# Changing a nanobody side chain by side chain against the Ste11 SAM domain

The target was the SAM domain of Ste11, a protein kinase of the yeast *Saccharomyces cerevisiae* that works in the mating pheromone pathway. The site was a mostly helical surface. Cys25, Leu27, Ile40, Ile42, Ala43 and Leu44 gave it a greasy middle, Ser21 and Gln24 offered polar contacts, and Lys38 and Arg52 brought positive charge.

Target sequence: NDLPFVQLFLEEIGCTQYLDSFIQCNLVTEEEIKYLDKDILIALGVNKIGDRLKILRKSKSFQRD

The binder was a nanobody, a single antibody domain that reaches its target mainly through three loops, CDR1 to CDR3. Residues are numbered sequentially along each chain, not by an antibody scheme.

Starting binder sequence: EVQLVESGGGLVQAGGSLRLSCAASGRTVSDYDMGWFRQAPGKERTFVARISGSTGITYYADSVKGRFTISRDNAKNTVYLQMNSLKPEDTAIYYCAALKVDLSGRILLYWGQGTQVTVSS

Predicted starting complex, target first:
């Protein structure tokens, strides 16, 4: 259970309102988070474009490792 | 693989109601987080409602809270969206979707073909 990763991930970009959706959909670890895309974020209920861009930008920063 | 077929769309007057159905085959709906989404002409697809496969807890977009209700019937392998107090702004193609994260962490997302809802003023 990697709840600290997704929680810190969302806290750092001010998007903790979506935390419950990530947890319920089992999107909690770095591996899962680094492959997020627009369709997945929409499925999680992230309808605000600005919030999707924040989440996607931070997610992509993990893909280079 | 899960296959999803939406039905129940149509033309309705503002203030009216419709009930959408999403019949699933190939897999059991309770294995997925199931949701409804919509796409208005010229706009991107947006989240409407979701029901958790494991817990049954529901989530709604702010624009539909109090008016729409998502539910499921596991015996019929079907998810529903009850839409009340419809507004012209609810006009869109409505899509059913199934979301699952597998044991390897892979995100699986399946979409239906959509059903048109038109709300006239």
């Amino acid at each position: 259970n990697d709840l600290p990763f997704v929680q810190l991930f969302l806290e750092e970009i001010g998007c903790t309102q979506y935390l419950d959706s990530f947890i319920q959909c089992n999107l909690v670890t770095e591996e899962e988070i680094k492959y997020l895309d627009k369709d997945i974020l929409i499925a999680l209920g992230v309808n605000k474009i600005g919030d999707r861009l924040k989440i996607l930008r931070k997610s992509k920063s993990f893909q280079r490792d | 693989e899960v296959q999803l077929v939406e039905s129940g769309g149509g033309l309705v007057q503002a203030g009216g109601s419709l009930r959408l159905s999403c019949a699933a085959s190939g897999r059991t709906v309770s294995d997925y987080d199931m949701g409804w989404f919509r796409q208005a002409p010229g706009k991107e697809r947006t989240f409407v409602a979701r029901i958790s496969g494991s817990t049954g807890i529901t989530y709604y977009a702010d624009s539909v809270k109090g008016r729409f209700t998502i539910s499921r019937d596991n015996a019929k392998n079907t998810v529903y969206l009850q839409m009340n107090s419809l507004k012209p702004e609810d006009t869109a193609i409505y899509y059913c979707a199934a979301l699952k994260v597998d044991l390897s962490g892979r995100i699986l997302l399946y979409w239906g073909q959509g059903t048109q809802v038109t709300v006239s003023s």

Each effect reported here was read from a structure prediction model's score for the interface; structures and outcomes alike were computed, not measured.

In the starting model, binder Glu44 formed a salt bridge with target Lys38 and Arg52, while binder Arg50, in CDR2, hydrogen-bonded to Ser21 and to the backbone of Ala43 and Leu44. Framework residues Phe37, Thr46 and Phe47 also touched the target. Each mutant below was built on the current lead, the best design up to that point.

## Val101 to Phe, Ser104 to Lys, Gly105 to Pro

All three substitutions lay in CDR3. Val101 had packed against target Asn26, Leu27 and Glu32, Ser104 had no steady contact, and Gly105 only grazed Glu32.

Now, when it comes to this trio, predicted binding to the target stayed about where it was, and the starting design remained the current lead. Phe101 sat against Cys25 and Leu27, Lys104 formed a salt bridge with Glu32, and Pro105 rested on Tyr35. Binder Asp33 and Leu99 lost their packing on Cys25, which may have offset these gains.

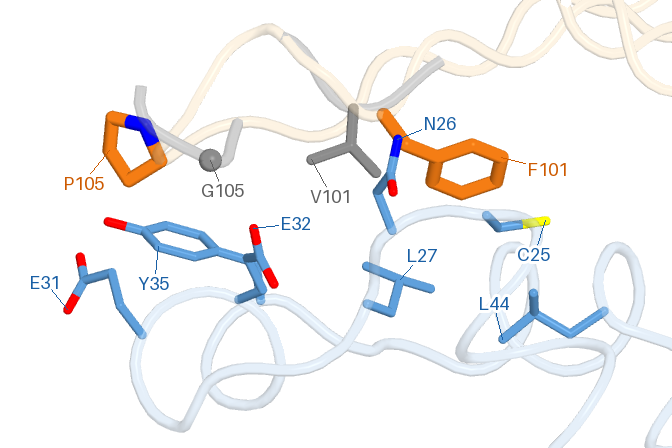
Val101 to Phe and Gly105 to Pro near target Cys25, Leu27, Glu32 and Tyr35, with the old side chains gray, the new ones orange and the target's residues blue. These views use one predicted model apiece and draw its polar contacts as dashes; the description keeps to bonds found in a majority of the models.

## Asp33 to Leu, Thr55 to Ser, Ile107 to Met

This mutant touched all three loops. In the current lead, Asp33 of CDR1 packed on target Cys25, Thr55 of CDR2 brushed Gln24, and Ile107 of CDR3 packed on Leu27 and Ile40.

As for these substitutions, the binder ended up with worse predicted binding, and the lead was unchanged. The model did not place the mutant confidently, so there are no new contacts to read and no way to tell which change mattered.

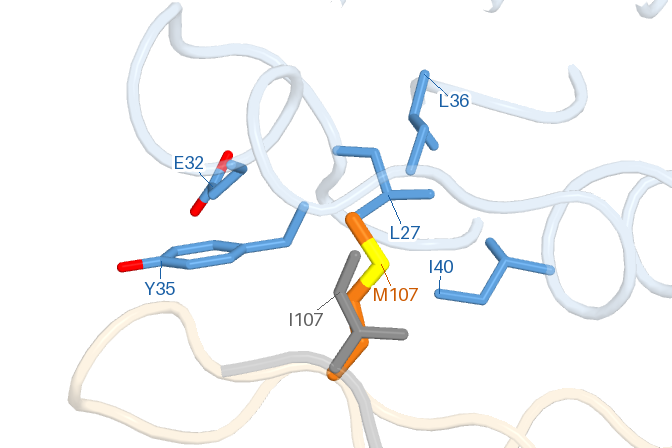
Ile107 to Met beside target Leu27 and Ile40.

## Thr58 to Pro, Val101 to Phe, Ser104 to Lys

Here two CDR3 substitutions seen earlier returned, joined by one in CDR2. Thr58 and Ser104 had no steady contact, and Val101 packed on target Asn26, Leu27 and Glu32.

It was this combination that was being evaluated, and the resulting binder was predicted to be a tighter binder of the target than the running best. It became the current lead. Pro58 grazed Gln24, Phe101 packed on Leu27, and Arg50 gained a hydrogen bond to Gln24, but other contacts were lost, so the contacts do not explain the gain. Phe101 and Lys104 had brought no gain alongside Pro105, which points towards Pro58 without proving its role.

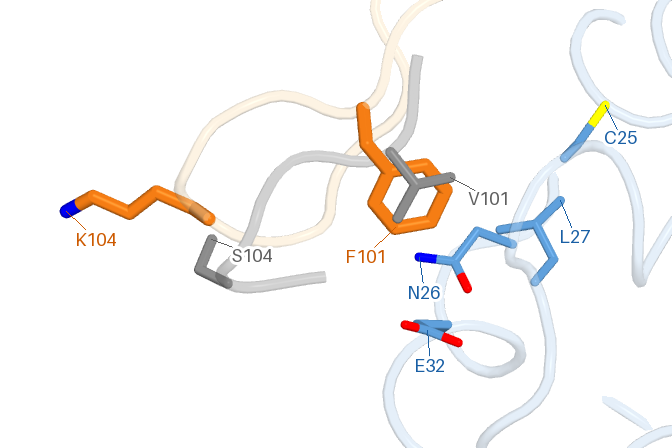
Val101 to Phe and Ser104 to Lys near target Cys25, Asn26, Leu27 and Glu32.

## Gly105 to Pro, Leu109 to Phe

Both substitutions were in CDR3, and neither Gly105 nor Leu109 had a steady contact in the current lead.

According to the prediction, this double mutant bound the target far better than the running best, and it became the current lead. Phe109 now packed on target Asp39 and Ala43, and framework Phe47 also reached Ala43. Pro105 still touched nothing steadily. The larger aromatic surface of Phe109 probably helped, though the two changes were not separated.

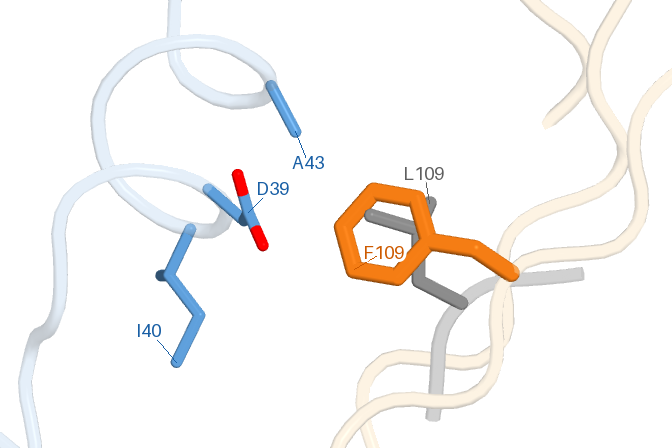
Leu109 to Phe near target Asp39, Ile40 and Ala43.

## Arg50 to Asn, Leu103 to Phe, Phe109 to Trp

In the current lead, Arg50 hydrogen-bonded to target Ser21, Gln24 and the backbone of Ala43, and packed on Cys25. Leu103, in CDR3, touched nothing steadily, while Phe109 packed on Asp39 and Ala43.

With these three introduced, the predicted affinity of the binder for the target fell sharply, and the lead stood. No reliable placement emerged. Asn50 is shorter than arginine and uncharged, so it may have been unable to replace that set of contacts, but the other two changes could also have contributed.

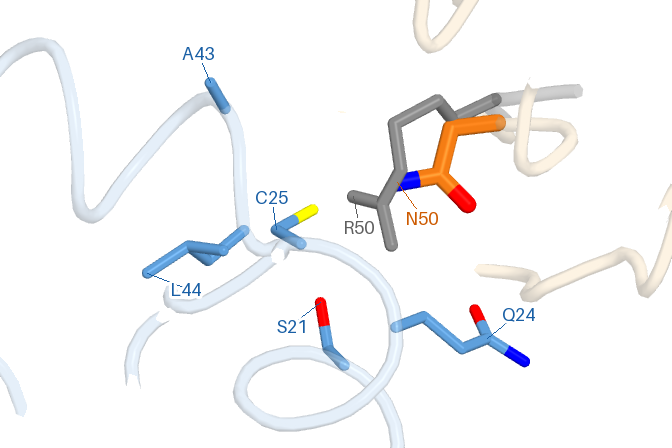
Arg50 to Asn near target Ser21, Gln24, Cys25 and Ala43.

## Asp33 to Ser, Phe101 to Tyr, Phe109 to Ile

Asp33 only grazed target Cys25 in the current lead. Phe101 packed on Cys25 and Ala43, and Phe109 on Asp39 and Ala43.

Now, when it comes to this set, predicted binding to the target got much worse, and the lead was kept. The mutant's pose was too uncertain to interpret. One possible factor is that Ile109 gave up an aromatic ring, but nothing here isolates it.

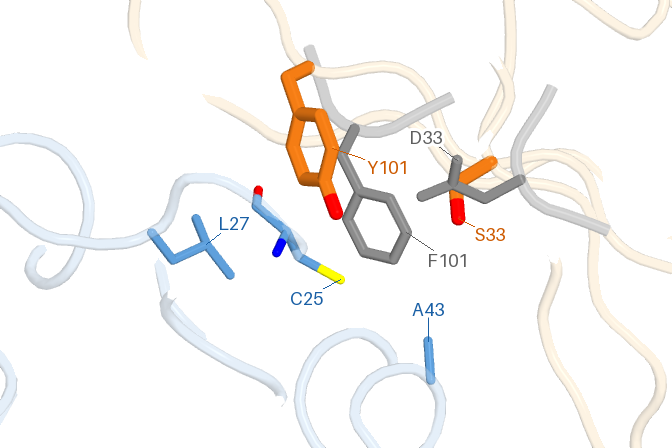
Phe101 to Tyr and Asp33 to Ser near target Cys25, Leu27 and Ala43.

## Ile57 to Leu, Tyr59 to Leu, Phe101 to Tyr

Two CDR2 residues changed along with Phe101. Ile57 brushed target Gln24, Tyr59 packed on Ser21, and Phe101 packed on Cys25 and Ala43.

As for this trio, the binder ended up binding far worse in the prediction, so the lead did not change. Again the model gave no dependable contacts. Leu59 lacks both the ring and the hydroxyl of tyrosine, which may have cost something at Ser21.

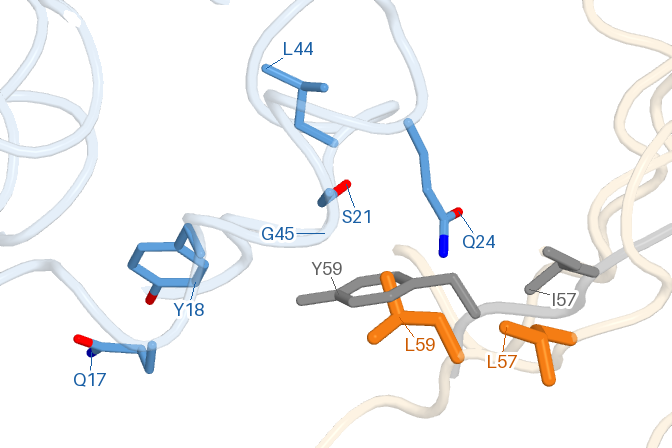
Tyr59 to Leu and Ile57 to Leu near target Ser21 and Gln24.

## Pro58 to Glu, Phe101 to Pro

Pro58 made only a glancing contact with target Gln24, whereas Phe101 packed on Cys25 and Ala43.

It was this pair that was being evaluated, and the resulting mutant was predicted to be a far looser binder of the target than the running best. The lead was retained. Its position on the target could not be trusted. Pro101 has no aromatic ring to cover the greasy surface, a likely handicap, although Glu58 also added a negative charge.

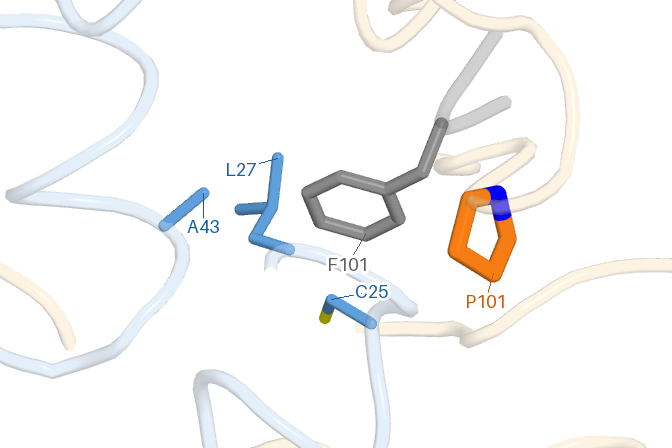
Phe101 to Pro near target Cys25, Leu27 and Ala43.

## Tyr59 to Phe, Leu103 to Ile, Phe109 to Tyr

Tyr59 packed on target Ser21, Leu103 had no steady contact, and Phe109 packed on Asp39 and Ala43.

According to the prediction, this mutant bound the target worse than the running best, and the lead remained in place. Phe59 kept its packing on Ser21 and Ile103 still touched nothing steadily. Tyr109 hydrogen-bonded to the backbone of Ile40 but no longer packed on Asp39 and Ala43. That trade may have been unfavorable, as one polar contact replaced two packing contacts.

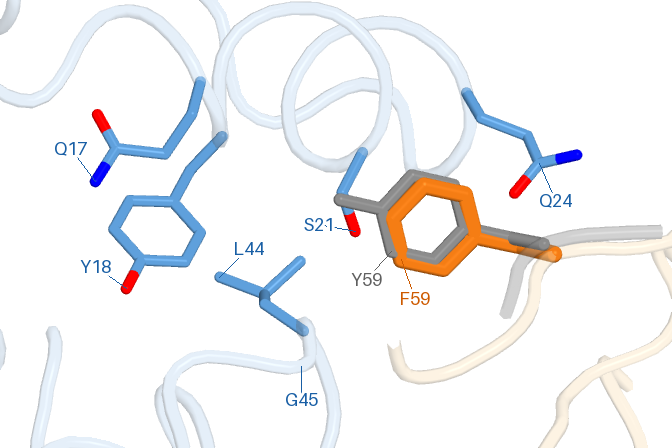
Tyr59 to Phe near target Ser21 and Gln24.

## Arg50 to Ile, Ile107 to Val

Arg50 held its hydrogen bonds to target Ser21, Gln24 and the Ala43 backbone, along with its packing on Cys25. Ile107 packed on Ile40.

With both substitutions introduced, the predicted affinity of the binder for the target fell steeply, leaving the lead as it was. The model settled on no clear arrangement. An isoleucine side chain cannot form hydrogen bonds, so the loss of Arg50 probably mattered, but Val107 is also smaller than what it replaced.

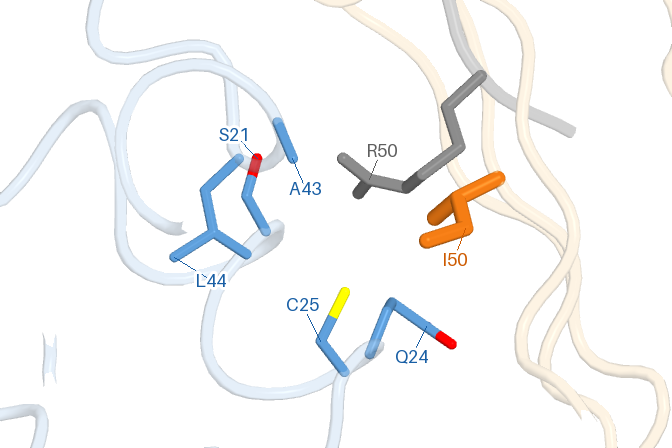
Arg50 to Ile near target Ser21, Gln24, Cys25 and Ala43.

## Arg50 to Lys, Phe101 to Tyr, Leu103 to Phe

The starting contacts were those already described: Arg50 on target Ser21, Gln24, Cys25 and the Ala43 backbone, Phe101 on Cys25 and Ala43, and Leu103 on nothing steady.

Now, when it comes to this mutant, predicted binding to the target got far worse, and the lead held. No contacts could be assigned with confidence. Lys50 kept the positive charge, so charge alone may not be enough at this position, but the accompanying changes leave that open.

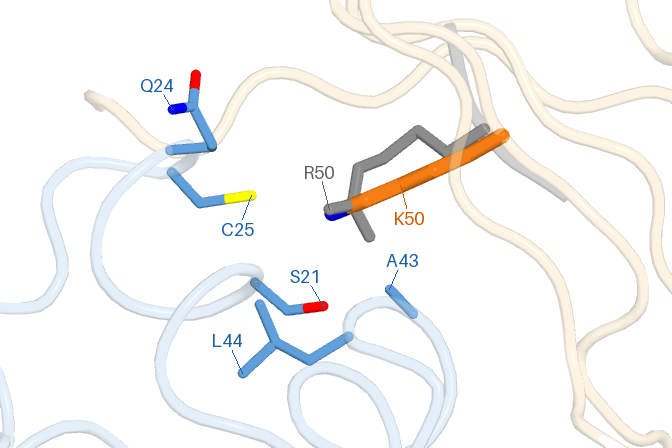
Arg50 to Lys near target Ser21, Gln24, Cys25 and Ala43.

## Ile57 to Thr, Phe101 to Val, Pro105 to Gly

Two of these substitutions restored residues of the starting design, at positions 101 and 105. Ile57 brushed target Gln24, Phe101 packed on Cys25 and Ala43, and Pro105 had no steady contact.

As for this combination, the binder ended up binding much worse by prediction, and the lead was not replaced. The model was unsure where the mutant sat. Val101 offers less surface than phenylalanine, which may be part of the reason.

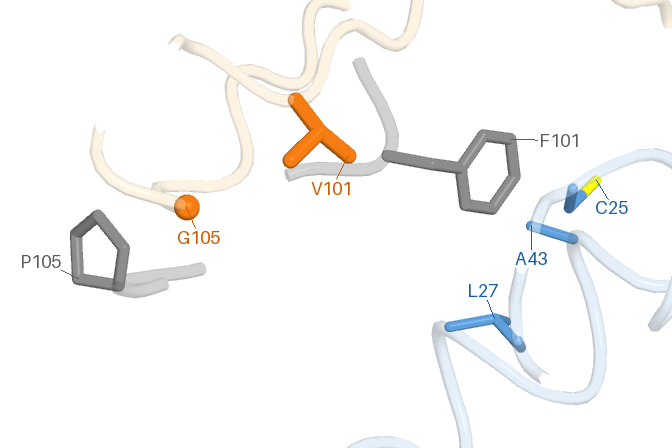
Phe101 to Val and Pro105 to Gly, with the mutant laid onto the earlier design's pose, near target Cys25, Leu27 and Ala43.

## Arg50 to Tyr, Ile57 to Asn, Phe101 to Leu

Arg50 and Phe101 were both well engaged, the first with target Ser21, Gln24, Cys25 and the Ala43 backbone, the second with Cys25 and Ala43. Ile57 merely brushed Gln24.

It was this trio that was being evaluated, and the resulting binder was, in the prediction, a far looser binder of the target than the running best. The lead carried on unchanged. Contacts could not be read. Tyr50 lacks arginine's positive charge and Leu101 lacks a ring, and either could have hurt.

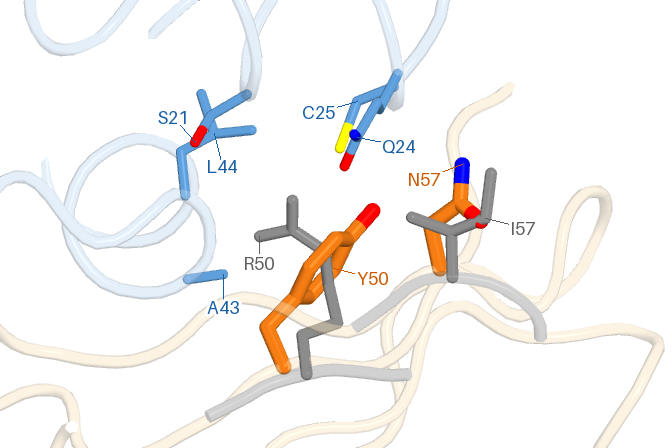
Arg50 to Tyr and Ile57 to Asn near target Ser21, Gln24, Cys25 and Ala43.

## Leu99 to Gly, Leu103 to Phe, Ile107 to Trp

All three positions were in CDR3. Leu99 grazed target Ala43, Leu103 had no steady contact, and Ile107 packed on Ile40.

According to the prediction, this mutant bound the target far worse than the running best, and the lead stayed. This time the contacts could be read. Trp107 packed on Ile40 and Ala43, while Gly99 and Phe103 touched nothing steadily. Phe47 lost its packing on Ala43 and Phe109 its packing on Asp39, so the bulkier Trp107 apparently did not make up for what was lost.

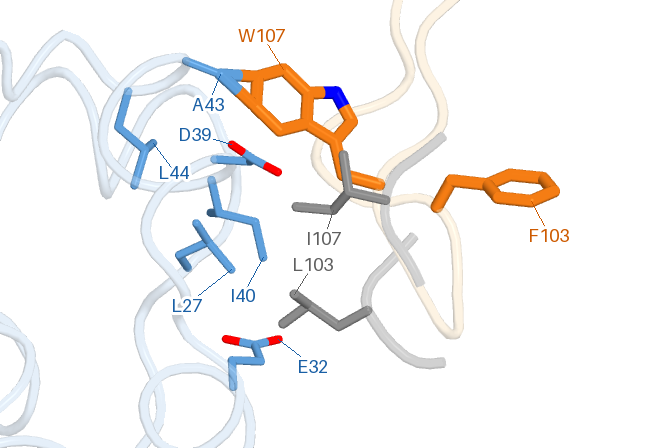
Ile107 to Trp and Leu103 to Phe near target Leu27, Ile40 and Ala43.

## Gly53 to Ser, Pro58 to Thr, Phe101 to Val

Positions 58 and 101 went back to their starting residues, and Gly53, in CDR2, also changed. Gly53 had no steady contact, Pro58 grazed target Gln24, and Phe101 packed on Cys25 and Ala43.

With these introduced, the predicted affinity of the binder for the target dropped heavily, and the lead survived. No firm pose was found. The smaller Val101 may again have covered too little greasy surface, though the return of Thr58 is an equally open explanation.

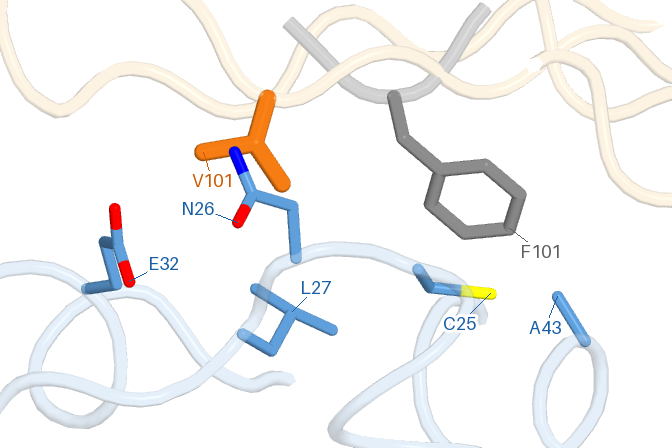
Phe101 to Val near target Cys25, Leu27 and Ala43.

## Arg50 to Gly, Pro58 to Gly, Phe109 to Tyr

Arg50 supplied its hydrogen bonds to target Ser21, Gln24 and the Ala43 backbone, Pro58 grazed Gln24, and Phe109 packed on Asp39 and Ala43.

Now, when it comes to this set, predicted binding to the target got far worse, and the lead was untouched. The model gave no trustworthy interface. Gly50 has no side chain with which to replace arginine's contacts, which is a probable contributor among the three.

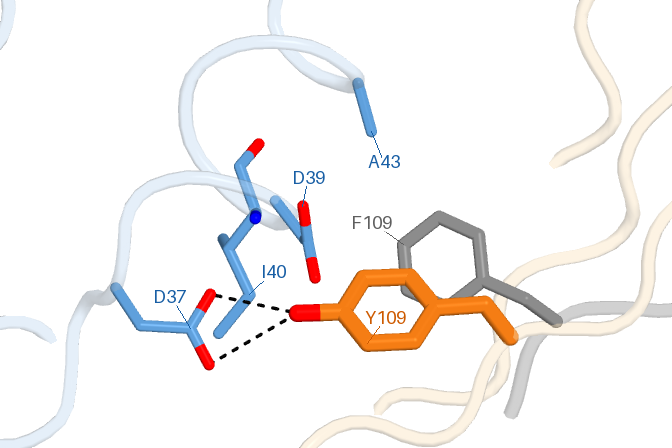
Phe109 to Tyr near target Asp39, Ile40 and Ala43.

## Pro58 to His, Tyr59 to Trp, Phe101 to Tyr

Pro58 grazed target Gln24, Tyr59 packed on Ser21, and Phe101 packed on Cys25 and Ala43.

As for this trio, the binder ended up a much worse binder in the prediction, and the lead kept its place. With no settled pose, the contacts offer no explanation. Trp59 is larger than tyrosine and may have fitted poorly, but that is only a guess.

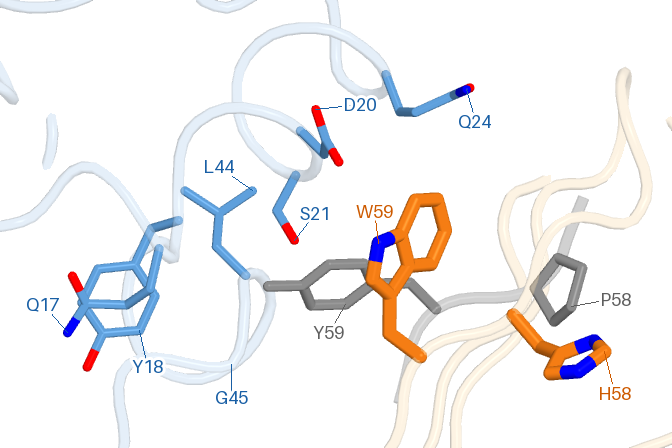
Tyr59 to Trp and Pro58 to His near target Ser21 and Gln24.

## Asp33 to Phe, Leu99 to Phe, Asp102 to Ser

Asp33 grazed target Cys25, Leu99 grazed Ala43, and Asp102, in CDR3, had no steady contact.

It was this combination that was being evaluated, and the resulting mutant was predicted to be a tighter binder of the target than the running best, so it became the current lead. Phe33 packed on Cys25, Phe99 packed on Ala43, and Phe101 gained Ile40. Phe109 lost its packing on Asp39 and Ala43, and Ser102 still touched nothing steadily. The added aromatic surface probably outweighed that loss, though the three changes were not tested apart.

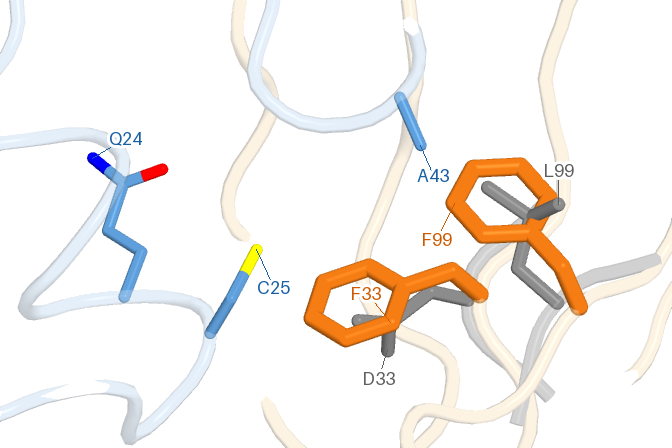
Asp33 to Phe and Leu99 to Phe near target Gln24, Cys25 and Ala43.

## The best design

That last mutant was the overall best, and it was predicted to bind far better than the starting design. It carried Phe33, Pro58, Phe99, Phe101, Ser102, Lys104, Pro105 and Phe109.

Final binder sequence: EVQLVESGGGLVQAGGSLRLSCAASGRTVSDYFMGWFRQAPGKERTFVARISGSTGIPYYADSVKGRFTISRDNAKNTVYLQMNSLKPEDTAIYYCAAFKFSLKPRILFYWGQGTQVTVSS

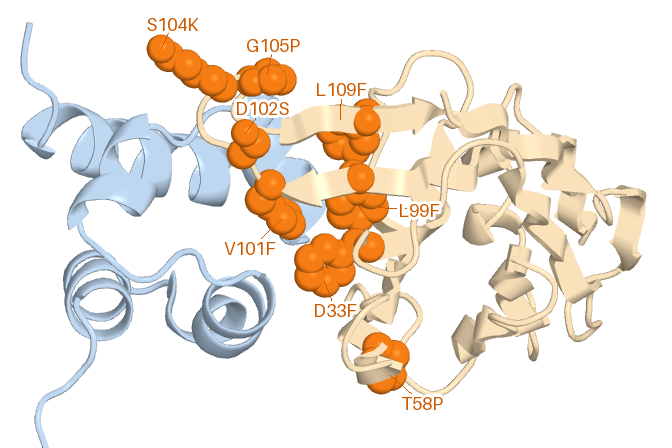
The whole final complex, with the target pale blue, the binder pale orange and the side chains that differ from the start shown as orange spheres.

## What this target wants from a binder

The predictions favor aromatic side chains over the greasy patch. In the final model, Phe33 covered Cys25, Phe99 covered Ala43, and Phe101 covered Cys25, Leu27 and Ile40. At position 101, every mutant that replaced Phe with Tyr, Val, Leu or Pro was predicted to be far worse, though always with other changes present. Position 109 also favored Phe over Trp, Ile or Tyr in the combinations tried, even though its contacts faded in the final model.

Arg50 looks worth keeping for its hydrogen bonds to Ser21, Gln24 and the Ala43 backbone. Mutants with Asn, Ile, Lys, Tyr or Gly there all fared far worse, but none tested the position alone. Tyr59 on Ser21 and Ile107 on Asp39 and Ile40 also seem best left as they are, with the same caution.

Glu44, which paired with the positive Lys38 and Arg52, was never varied, nor were Phe37, Thr46 and Phe47. Their contacts argue for keeping them, but no mutant tested that. Pro58 and Pro105 came along with predicted gains while making little or no steady contact, so their contribution remains unexplained.

What the predictions advise against is trading the aromatic side chains at 101 and 109 for smaller or more polar ones, or giving up Arg50.